Mutating a nanobody against a Pseudomonas MORN repeat variant

Our target was a MORN repeat variant from Pseudomonas, possibly one domain of the protein: MSTQRFAKSQMDTFYPQAPAELQTECIVEMSPQQLIVKYMNDGELVEYIGEMEGEGHYLIRGKGFEASGTLHLADGRRLEGSWKEGQQYGMWRIFLETED

The starting binder was a nanobody of 125 residues: QVQLVESGGGLVQTGGSLRLSCAASGRVEDILLIGWFRQAPGKEREFVSSIFWDDGDTFYANSVKGRFTISRDNAKNTVYLQMNSLKAEDTAVYYCAALDKRLYGYSGSRGPYYWGQGTQVTVSS

In silico complex, binder last:
């Protein structure tokens, strides 16, 4: 089983009371067992790691910080779901893209 | 411990190009990622670009995507920032910083960066 890398993916983050952050570059590594998402937020490297809970459904957690999220594989090239970090929460969407 | 030295800053006209260098020394095996940051007078320091030390994966801030290219020369332990199509808003002190992989992910912290002293980039019209 191989991990597929989408190193030029684009992430949209949605907040309940603030403007969306669109087109944040992220790296996604995805296999049947694991999902890893990495991106830069205000100069900090953020990493979420987790496992598939159901077919195409991933439950992920922040590495080294208190956060969790869900991502569902919608159409083979898009992940959609929710996130929560402390008292902050929202939705996110990732368009999967390789380097080319 | 990691030490970083930036070079390559200067004065350039709008539309011009400049190449910054960040030379790393010390325990370079501890570097997870090298980032470029910039700070204009009276503004907060902002992220520009970063590159993973080992595999070369990159990130760019939206304001510089398509204009700036980050790269790495493993043999020289040096990271470069090629800046093209420069605009007045790119004027700032540019800092390189290294994220230590042993400290990254420590509870309550995403690891401290080791910072260089900065190099001035001034874009005039």
């Amino acid at each position: 089983m191989s991990t597929q890398r989408f190193a030029k993916s684009q992430m949209d983050t949605f907040y309940p009371q603030a403007p969306a952050e669109l087109q944040t570059e992220c790296i996604v590594e995805m296999s049947p067992q694991q999902l890893i998402v990495k991106y830069m937020n205000d100069g900090e490297l953020v990493e979420y790691i987790g496992e598939m809970e159901g077919e195409g459904h991933y439950l992920i957690r922040g590495k080294g910080f208190e956060a969790s999220g869900t991502l569902h594989l919608a159409d083979g090239r898009r992940l959609e779901g929710s996130w929560k970090e402390g008292q902050q929460y929202g939705m996110w969407r990732i368009f999967l893209e390789t380097e080319d | 411990q990691v030490q970083l030295v930036e070079s390559g800053g200067g004065l350039v006209q709008t539309g011009g190009s400049l190449r910054l260098s960040c030379a790393a020394s010390g325990r370079v095996e501890d570097i997870l990622l090298i980032g470029w940051f910039r700070q204009a007078p009276g503004k907060e320091r902002e992220f520009v670009s970063s590159i993973f030390w080992d595999d070369g994966d990159t990130f760019y801030a939206n304001s510089v995507k398509g204009r700036f290219t980050i790269s790495r020369d493993n043999a020289k332990n040096t990271v470069y920032l090629q800046m093209n199509s420069l605009k007045a808003e790119d004027t700032a002190v540019y800092y390189c910083a290294a994220l230590d992989k042993r400290l990254y992910g420590y509870s309550g912290s995403r690891g401290p960066y080791y910072w260089g002293q900065g190099t001035q980039v001034t874009v005039s019209s």

The site lay mostly on target strands, where hydrophobic I27, M40 and L45 sat among charged R5, E25, E29, K38 and E47, with loops supplying G43 and K63. Numbering runs sequentially along each chain and follows no antibody scheme. Binding was never measured, and every structure and outcome here was predicted by computation. Each trial mutated the best design so far, the incumbent, and only mutations that bettered it were carried forward.

Trial 1 made L32Y in CDR1 and S107G in CDR3, where the old residues grazed target L45 and G64, respectively. With these applied, predicted binding was enhanced, and the variant became the incumbent. Y32 packed against target L45 and hydrogen-bonded to E47, while G107 made no steady contact. Tyrosine plausibly suited this mixed surface, with a ring for the leucine and a hydroxyl for the acid, though neither mutation was tested alone.

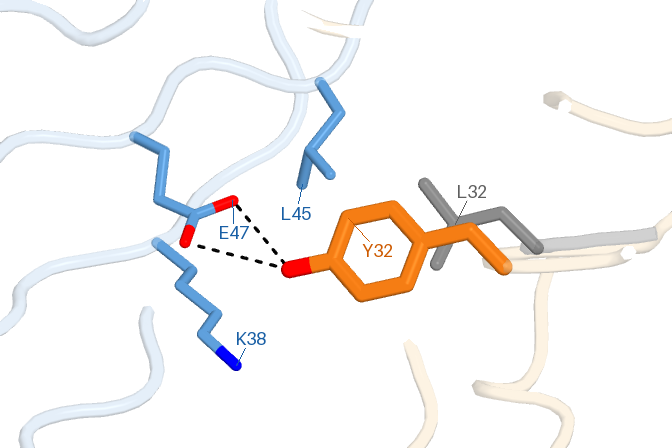
L32Y is shown with the old side chain gray, the new one orange, and target K38, L45 and E47 blue. In every panel, a dashed line is a polar contact in that particular model; the discussion ignores those that don't recur across predictions.

Trial 2 paired D55Y in CDR2 with P112Y in CDR3. D55 had formed a salt bridge with target R5, close to E29, and P112 had brushed target G43. Carrying both, the binder was about unchanged in predicted binding. Y55 hardly reached R5, while Y112 hydrogen-bonded to the G43 backbone, so a gain may have offset a loss.

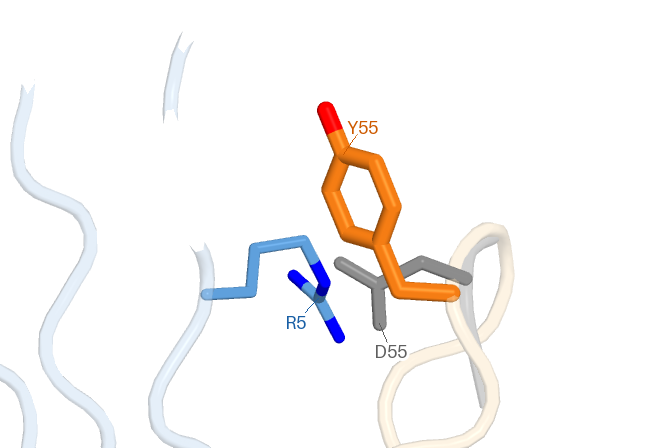
D55Y is shown beside target R5.

Trial 3 combined S50T in CDR2 with Y104W in CDR3. S50 had grazed target M40. Y104 had lain against target L45, E47 and K63, hydrogen-bonding to the backbone of the first two. Relative to the incumbent, computed binding stayed about level. T50 still only grazed M40, and W104 kept the packing on L45 and K63 without the hydrogen bonds. Perhaps its broader ring compensated.

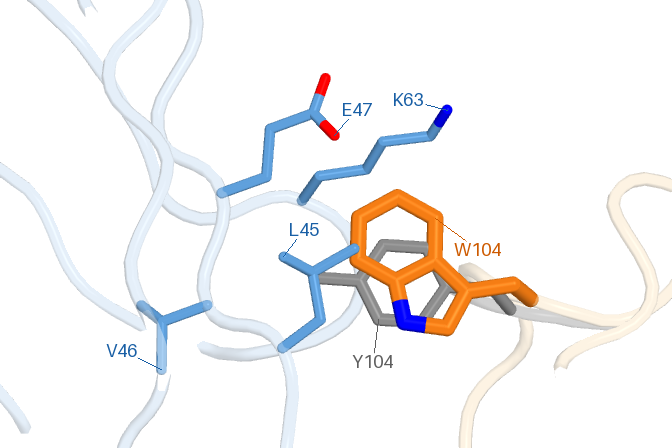
Y104W is shown with target L45, V46, E47 and K63.

Trial 4 made L99I and Y104D, at two CDR3 residues that both rested on target L45. There was reason to expect weaker binding. I99 scarcely touched L45, and D104 formed a salt bridge with target K63 but sat near the like-charged E47. Lost packing and repulsion probably outweighed the new bridge.

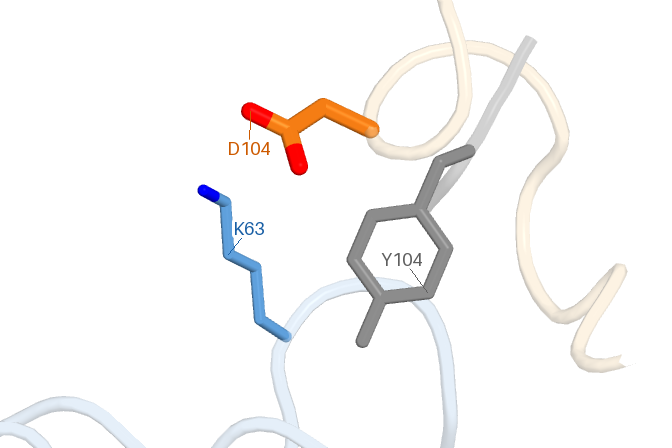
Y104D is shown near target K63, with the old binder laid onto the new pose.

Trial 5 joined Y104W, at the contact with target L45, E47 and K63, to P112F, where proline brushed target G43. With these in place, the binder roughly matched the incumbent in the prediction. W104 packed against the same residues as tyrosine, again suggesting that another large aromatic could serve. F112 reached target M40, while binder L33 lost it.

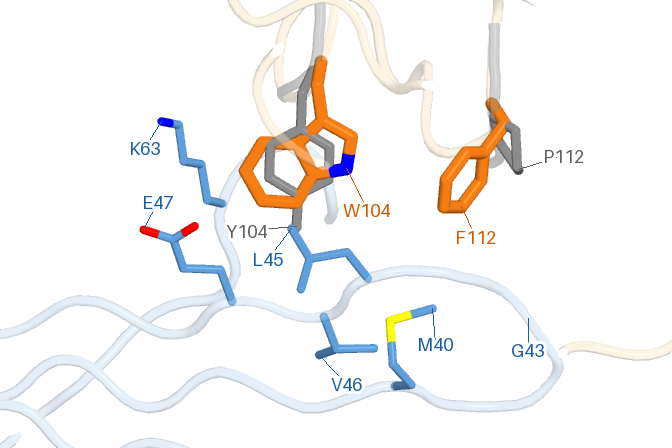
Y104W and P112F are shown with target M40, G43, L45, E47 and K63.

Trial 6 made D57M in CDR2 along with Y104I. D57 had formed a salt bridge with target R5 and touched I27, while Y104 had held the target's L45 strand. The pair was a large setback for predicted binding. M57 lay against R5 and I27 with no charge to offer, and I104 merely skimmed target K63. Either loss could have been responsible.

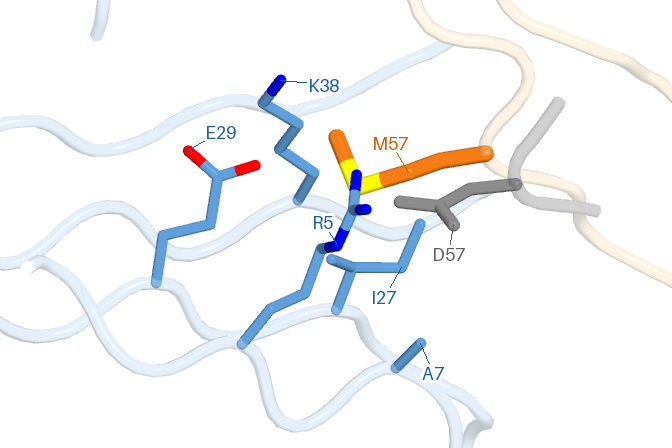
D57M is shown with target R5, A7, I27, E29 and K38.

Trial 7 brought S50N, where serine grazed target M40, and Y106T, at a CDR3 position without steady target contact. With these applied, modelled binding was enhanced, giving a new incumbent. N50 still only grazed M40, T106 made no lasting contact, and binder L33 came off M40. The contacts did not explain the gain.

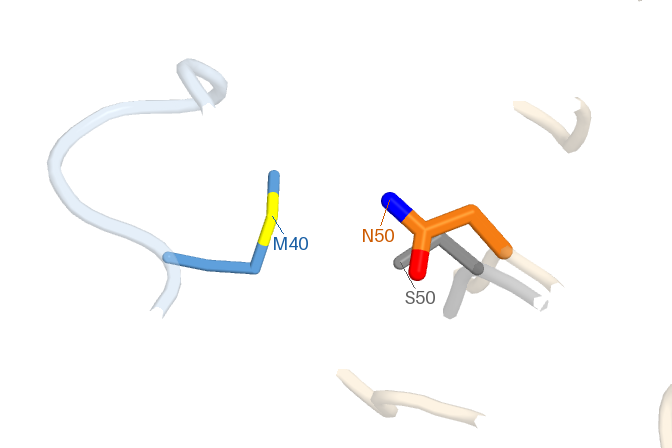
S50N is shown beside target M40.

Trial 8 enlarged two residues resting on target L45, through Y32W and L99F; Y32 had also bonded to target E47. Carrying these, the binder was greatly impaired in predicted binding. Both new rings still met L45, but binder positions 32 and 104 lost their hydrogen bonds to E47. The extra bulk may have disturbed the fit along that strand.

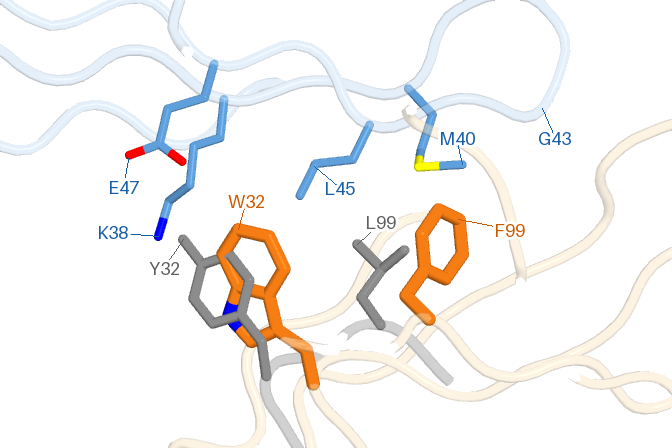
Y32W and L99F are shown with target K38, M40, G43, L45 and E47.

Trial 9 combined Y32Q with F59W in CDR2. Y32 had engaged target L45 and E47, and F59 had lain across target I27, K38, Y39 and M40. Relative to the incumbent, predicted binding deteriorated sharply. The binder could not be placed reliably, so there were no new contacts to interpret.

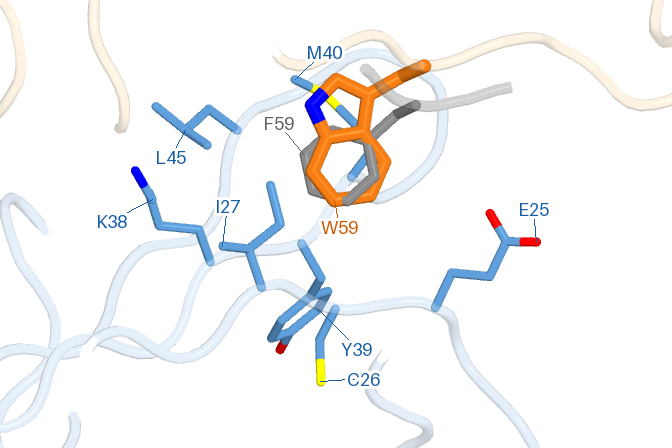
F59W is shown with target I27, K38, Y39 and M40.

Trial 10 restored two starting residues through Y32L and N50S, replacing the tyrosine on target L45 and E47 and the asparagine near M40. There was reason to expect weaker binding. L32 made only glancing contact with L45 and no bond to E47, S50 grazed M40, and binder D55 lost its bridge to target R5. Together with trial 1, this suggested a preference for tyrosine at 32, without isolating it.

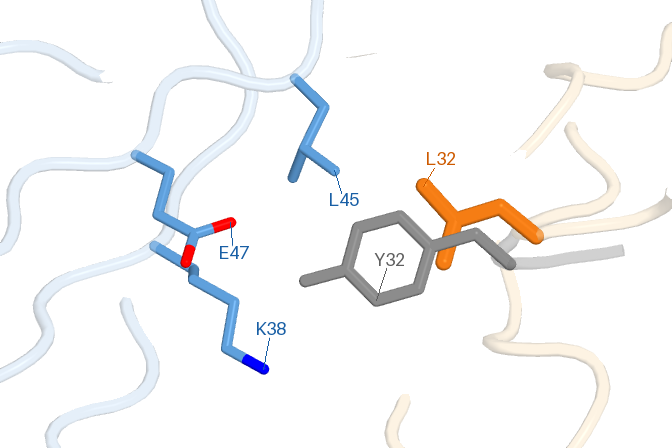
Y32L is shown with target K38, L45 and E47.

Trial 11 made F59W and Y104H, changing the rings over target I27 and M40 and over target L45, E47 and K63. With these in place, the binder was predicted to fall far short of the incumbent. Again no trustworthy pose emerged. F59W was shared with trial 9, so tryptophan may have been too large there, although its partners could also have mattered.

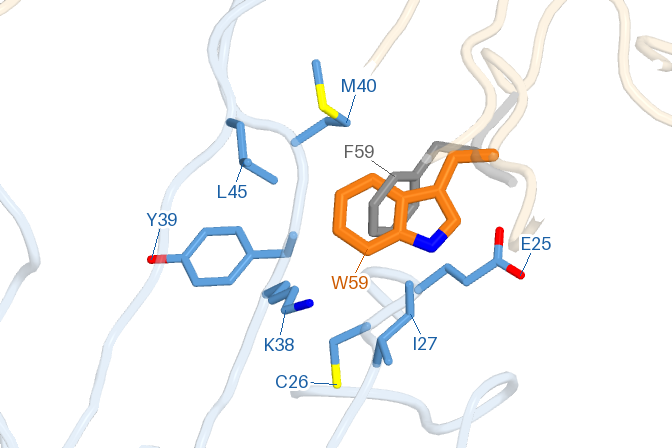
F59W is shown with target I27, K38, Y39 and M40, with the variant laid onto the earlier design's pose.

Trial 12 paired D55E with P112Y. D55 had bridged to target R5, while P112 by now had no steady contact. The pair was an improvement for predicted binding and was carried forward. E55 packed against R5, still near target E29, and Y112 lay on target G43 and hydrogen-bonded to its backbone. Binder Y32 also gained a bond to target K38. Since P112Y had brought no net gain alongside D55Y, the benefit may have depended on keeping an acid at 55, though the incumbent had also changed in between.

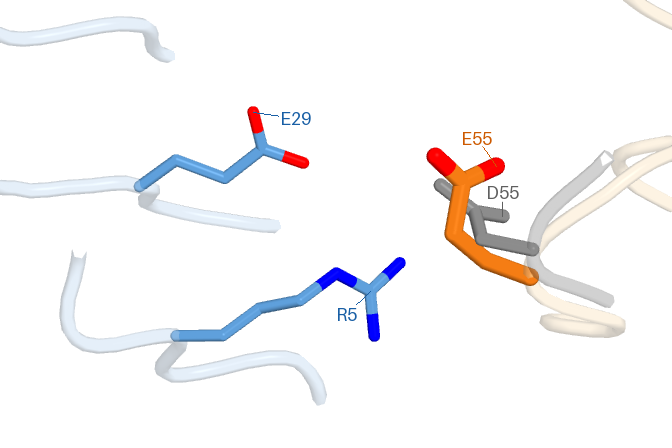
D55E is shown with target R5 and E29.

Trial 13 made E55W, at the contact with target R5, and Y104R, at the contact with target L45, E47 and K63. With these applied, computed binding was greatly reduced. W55 stayed on R5, and R104 formed a salt bridge with E47 but came close to positive K63. The pose shifted, and binder Y32 lost its bond to E47, possibly through competition from the arginine.

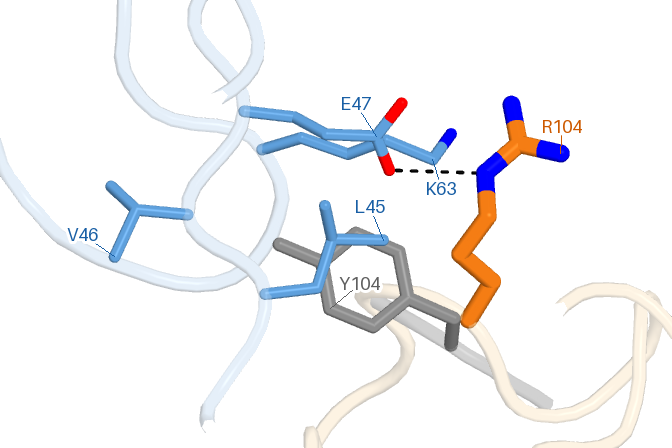
Y104R is shown with target L45, V46, E47 and K63.

Trial 14 combined F59Y and L99F. F59 had rested on target E25, I27 and M40, and L99 on target L45. Carrying these, the binder was severely impaired in modelled binding. Y59 kept I27 and M40, and F99 kept L45, but binder Y104 lost its backbone bonds and binder R110 its bridge to target E44. As in trial 8, a ring at 99 may have displaced its neighbours.

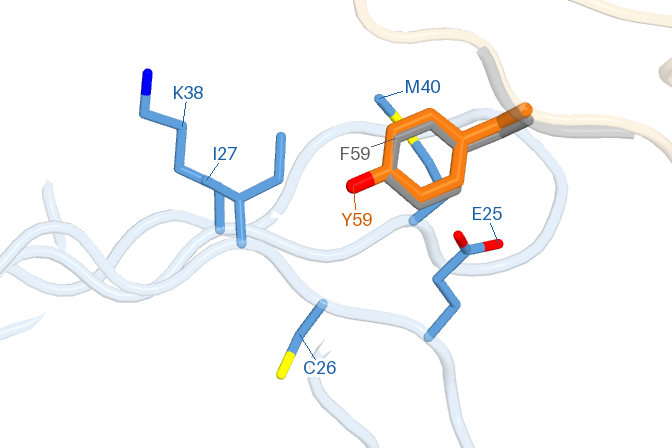
F59Y is shown with target E25, I27, K38 and M40.

Trial 15 removed two hydroxyls through Y104F and Y112F. Y104 had bonded to the target backbone at L45 and E47, and Y112 at G43. Relative to the incumbent, predicted binding deteriorated. F104 kept its packing, F112 only brushed G43, and those hydrogen bonds disappeared. At least one hydroxyl probably helped, although tryptophan at 104 had managed without the bonds.

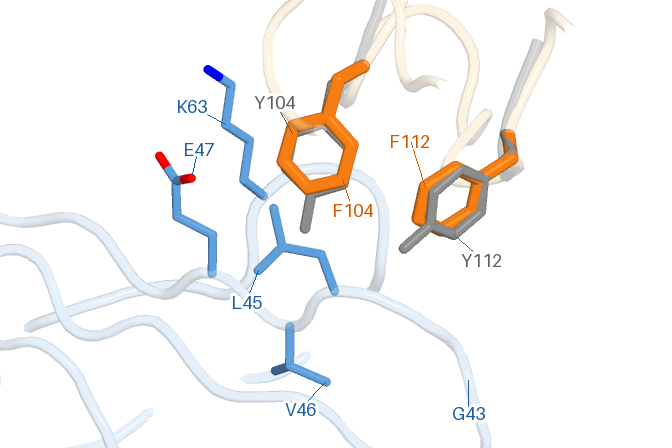
Y104F and Y112F are shown with target G43, L45, E47 and K63.

Trial 16 made N50W and Y104I. N50 had by now settled against target M40, and Y104 still held the target's L45 strand. There was reason to expect much weaker binding. W50 kept M40 and bonded to the backbone of target G43, but I104 touched only target K63. As in trial 6, isoleucine seemed unable to cover the strand as a broad ring did.

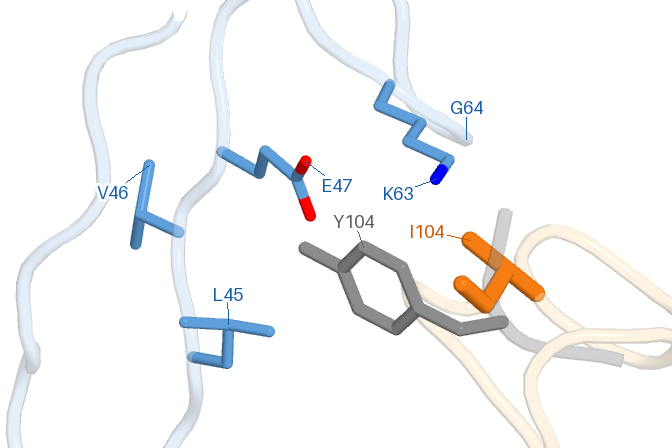
Y104I is shown with target L45, E47, K63 and G64.

Trial 17 paired Y104R, at that same strand contact, with G108L in CDR3, where glycine skimmed target G64. With these in place, the binder was predicted to underperform the incumbent by a wide margin. L108 found no steady contact. R104 again bridged to target E47 near K63, and binder Y32 again lost E47, suggesting that the positive charge cost more than it gained.

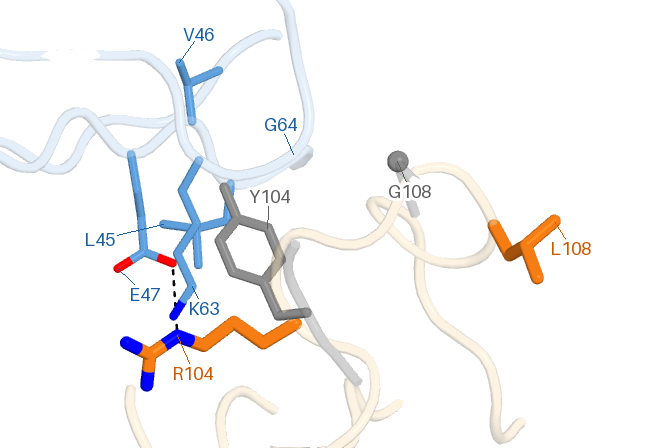
Y104R and G108L are shown with target L45, E47, K63 and G64.

Trial 18 made F52L in CDR2 and Y104L. F52 had spanned target I27, K38, M40 and L45, while Y104 covered target L45, E47 and K63. The pair was a major setback for predicted binding. L52 only grazed I27, and L104 hardly reached the tyrosine's former partners. Leucine was apparently too small at one or both positions.

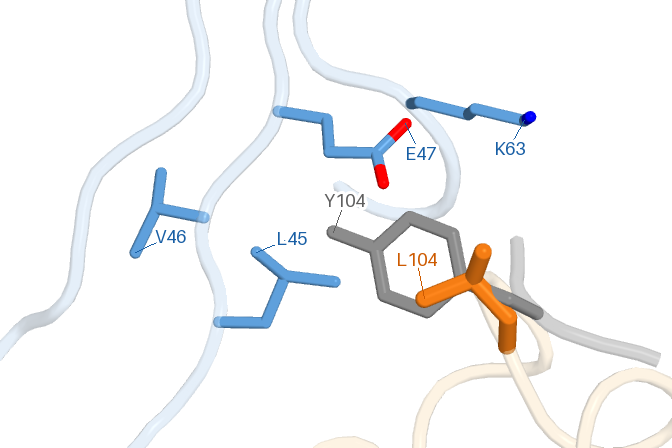
Y104L is shown with target L45, V46, E47 and K63.

Trial 19 combined Y32I and F52R. Y32 had bonded to target K38 and E47, and F52 had covered the hydrophobic patch. With these applied, expected binding was greatly reduced. No dependable pose was found, so any clash of charge between binder R52 and target K38 remained conjecture.

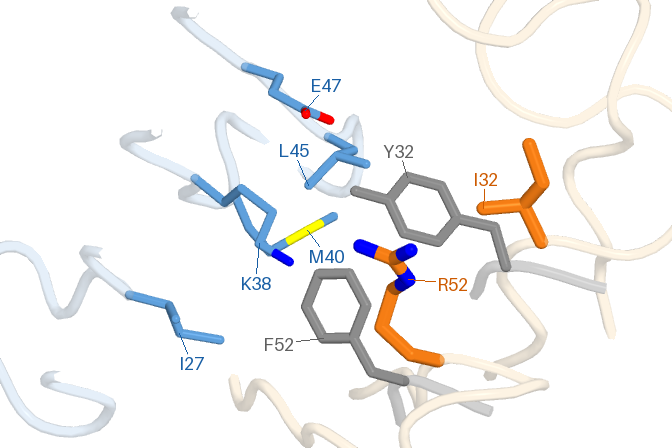
F52R and Y32I are shown with target I27, K38, M40, L45 and E47.

The best design was the one from trial 12, carrying L32Y, S50N, D55E, Y106T, S107G and P112Y. Its interface was confidently modelled, and it was predicted to bind far better than the start. Its sequence was: QVQLVESGGGLVQTGGSLRLSCAASGRVEDIYLIGWFRQAPGKEREFVSNIFWDEGDTFYANSVKGRFTISRDNAKNTVYLQMNSLKAEDTAVYYCAALDKRLYGTGGSRGYYYWGQGTQVTVSS

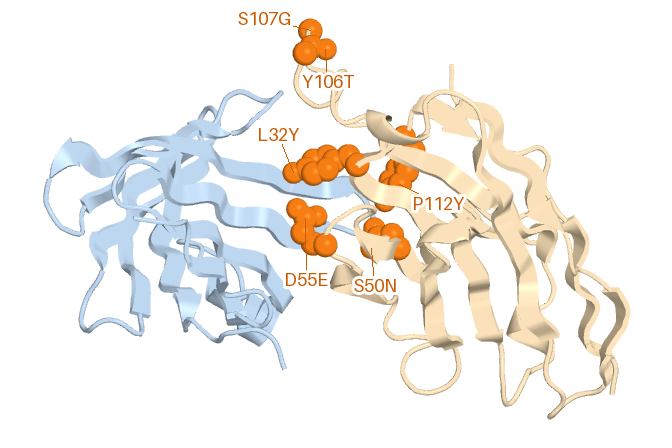
The final complex is shown with the target pale blue, the binder pale orange, and side chains that differ from the start as orange spheres.

So what did this target want from a binder? Mutations always came in pairs, so preferences at single positions remained inferences. The predictions favored covering target I27, M40 and L45 with phenylalanines at binder 52 and 59 and leucine at 99. Around these they favored tyrosines that both packed and hydrogen-bonded: Y32 to target K38 and E47, Y112 to the G43 backbone, and Y104 to the L45 and E47 backbone, with tryptophan the only substitute at 104 that appeared tolerated. They also favored keeping acids at binder 55 and 57 beside target R5, and binder K65 and R110 supplied salt bridges to target E25 and E44. The changes to avoid, on these predictions, were charged or aliphatic residues at 104, added bulk at 59 or 99, and giving up the tyrosine at 32 or the ring at 52.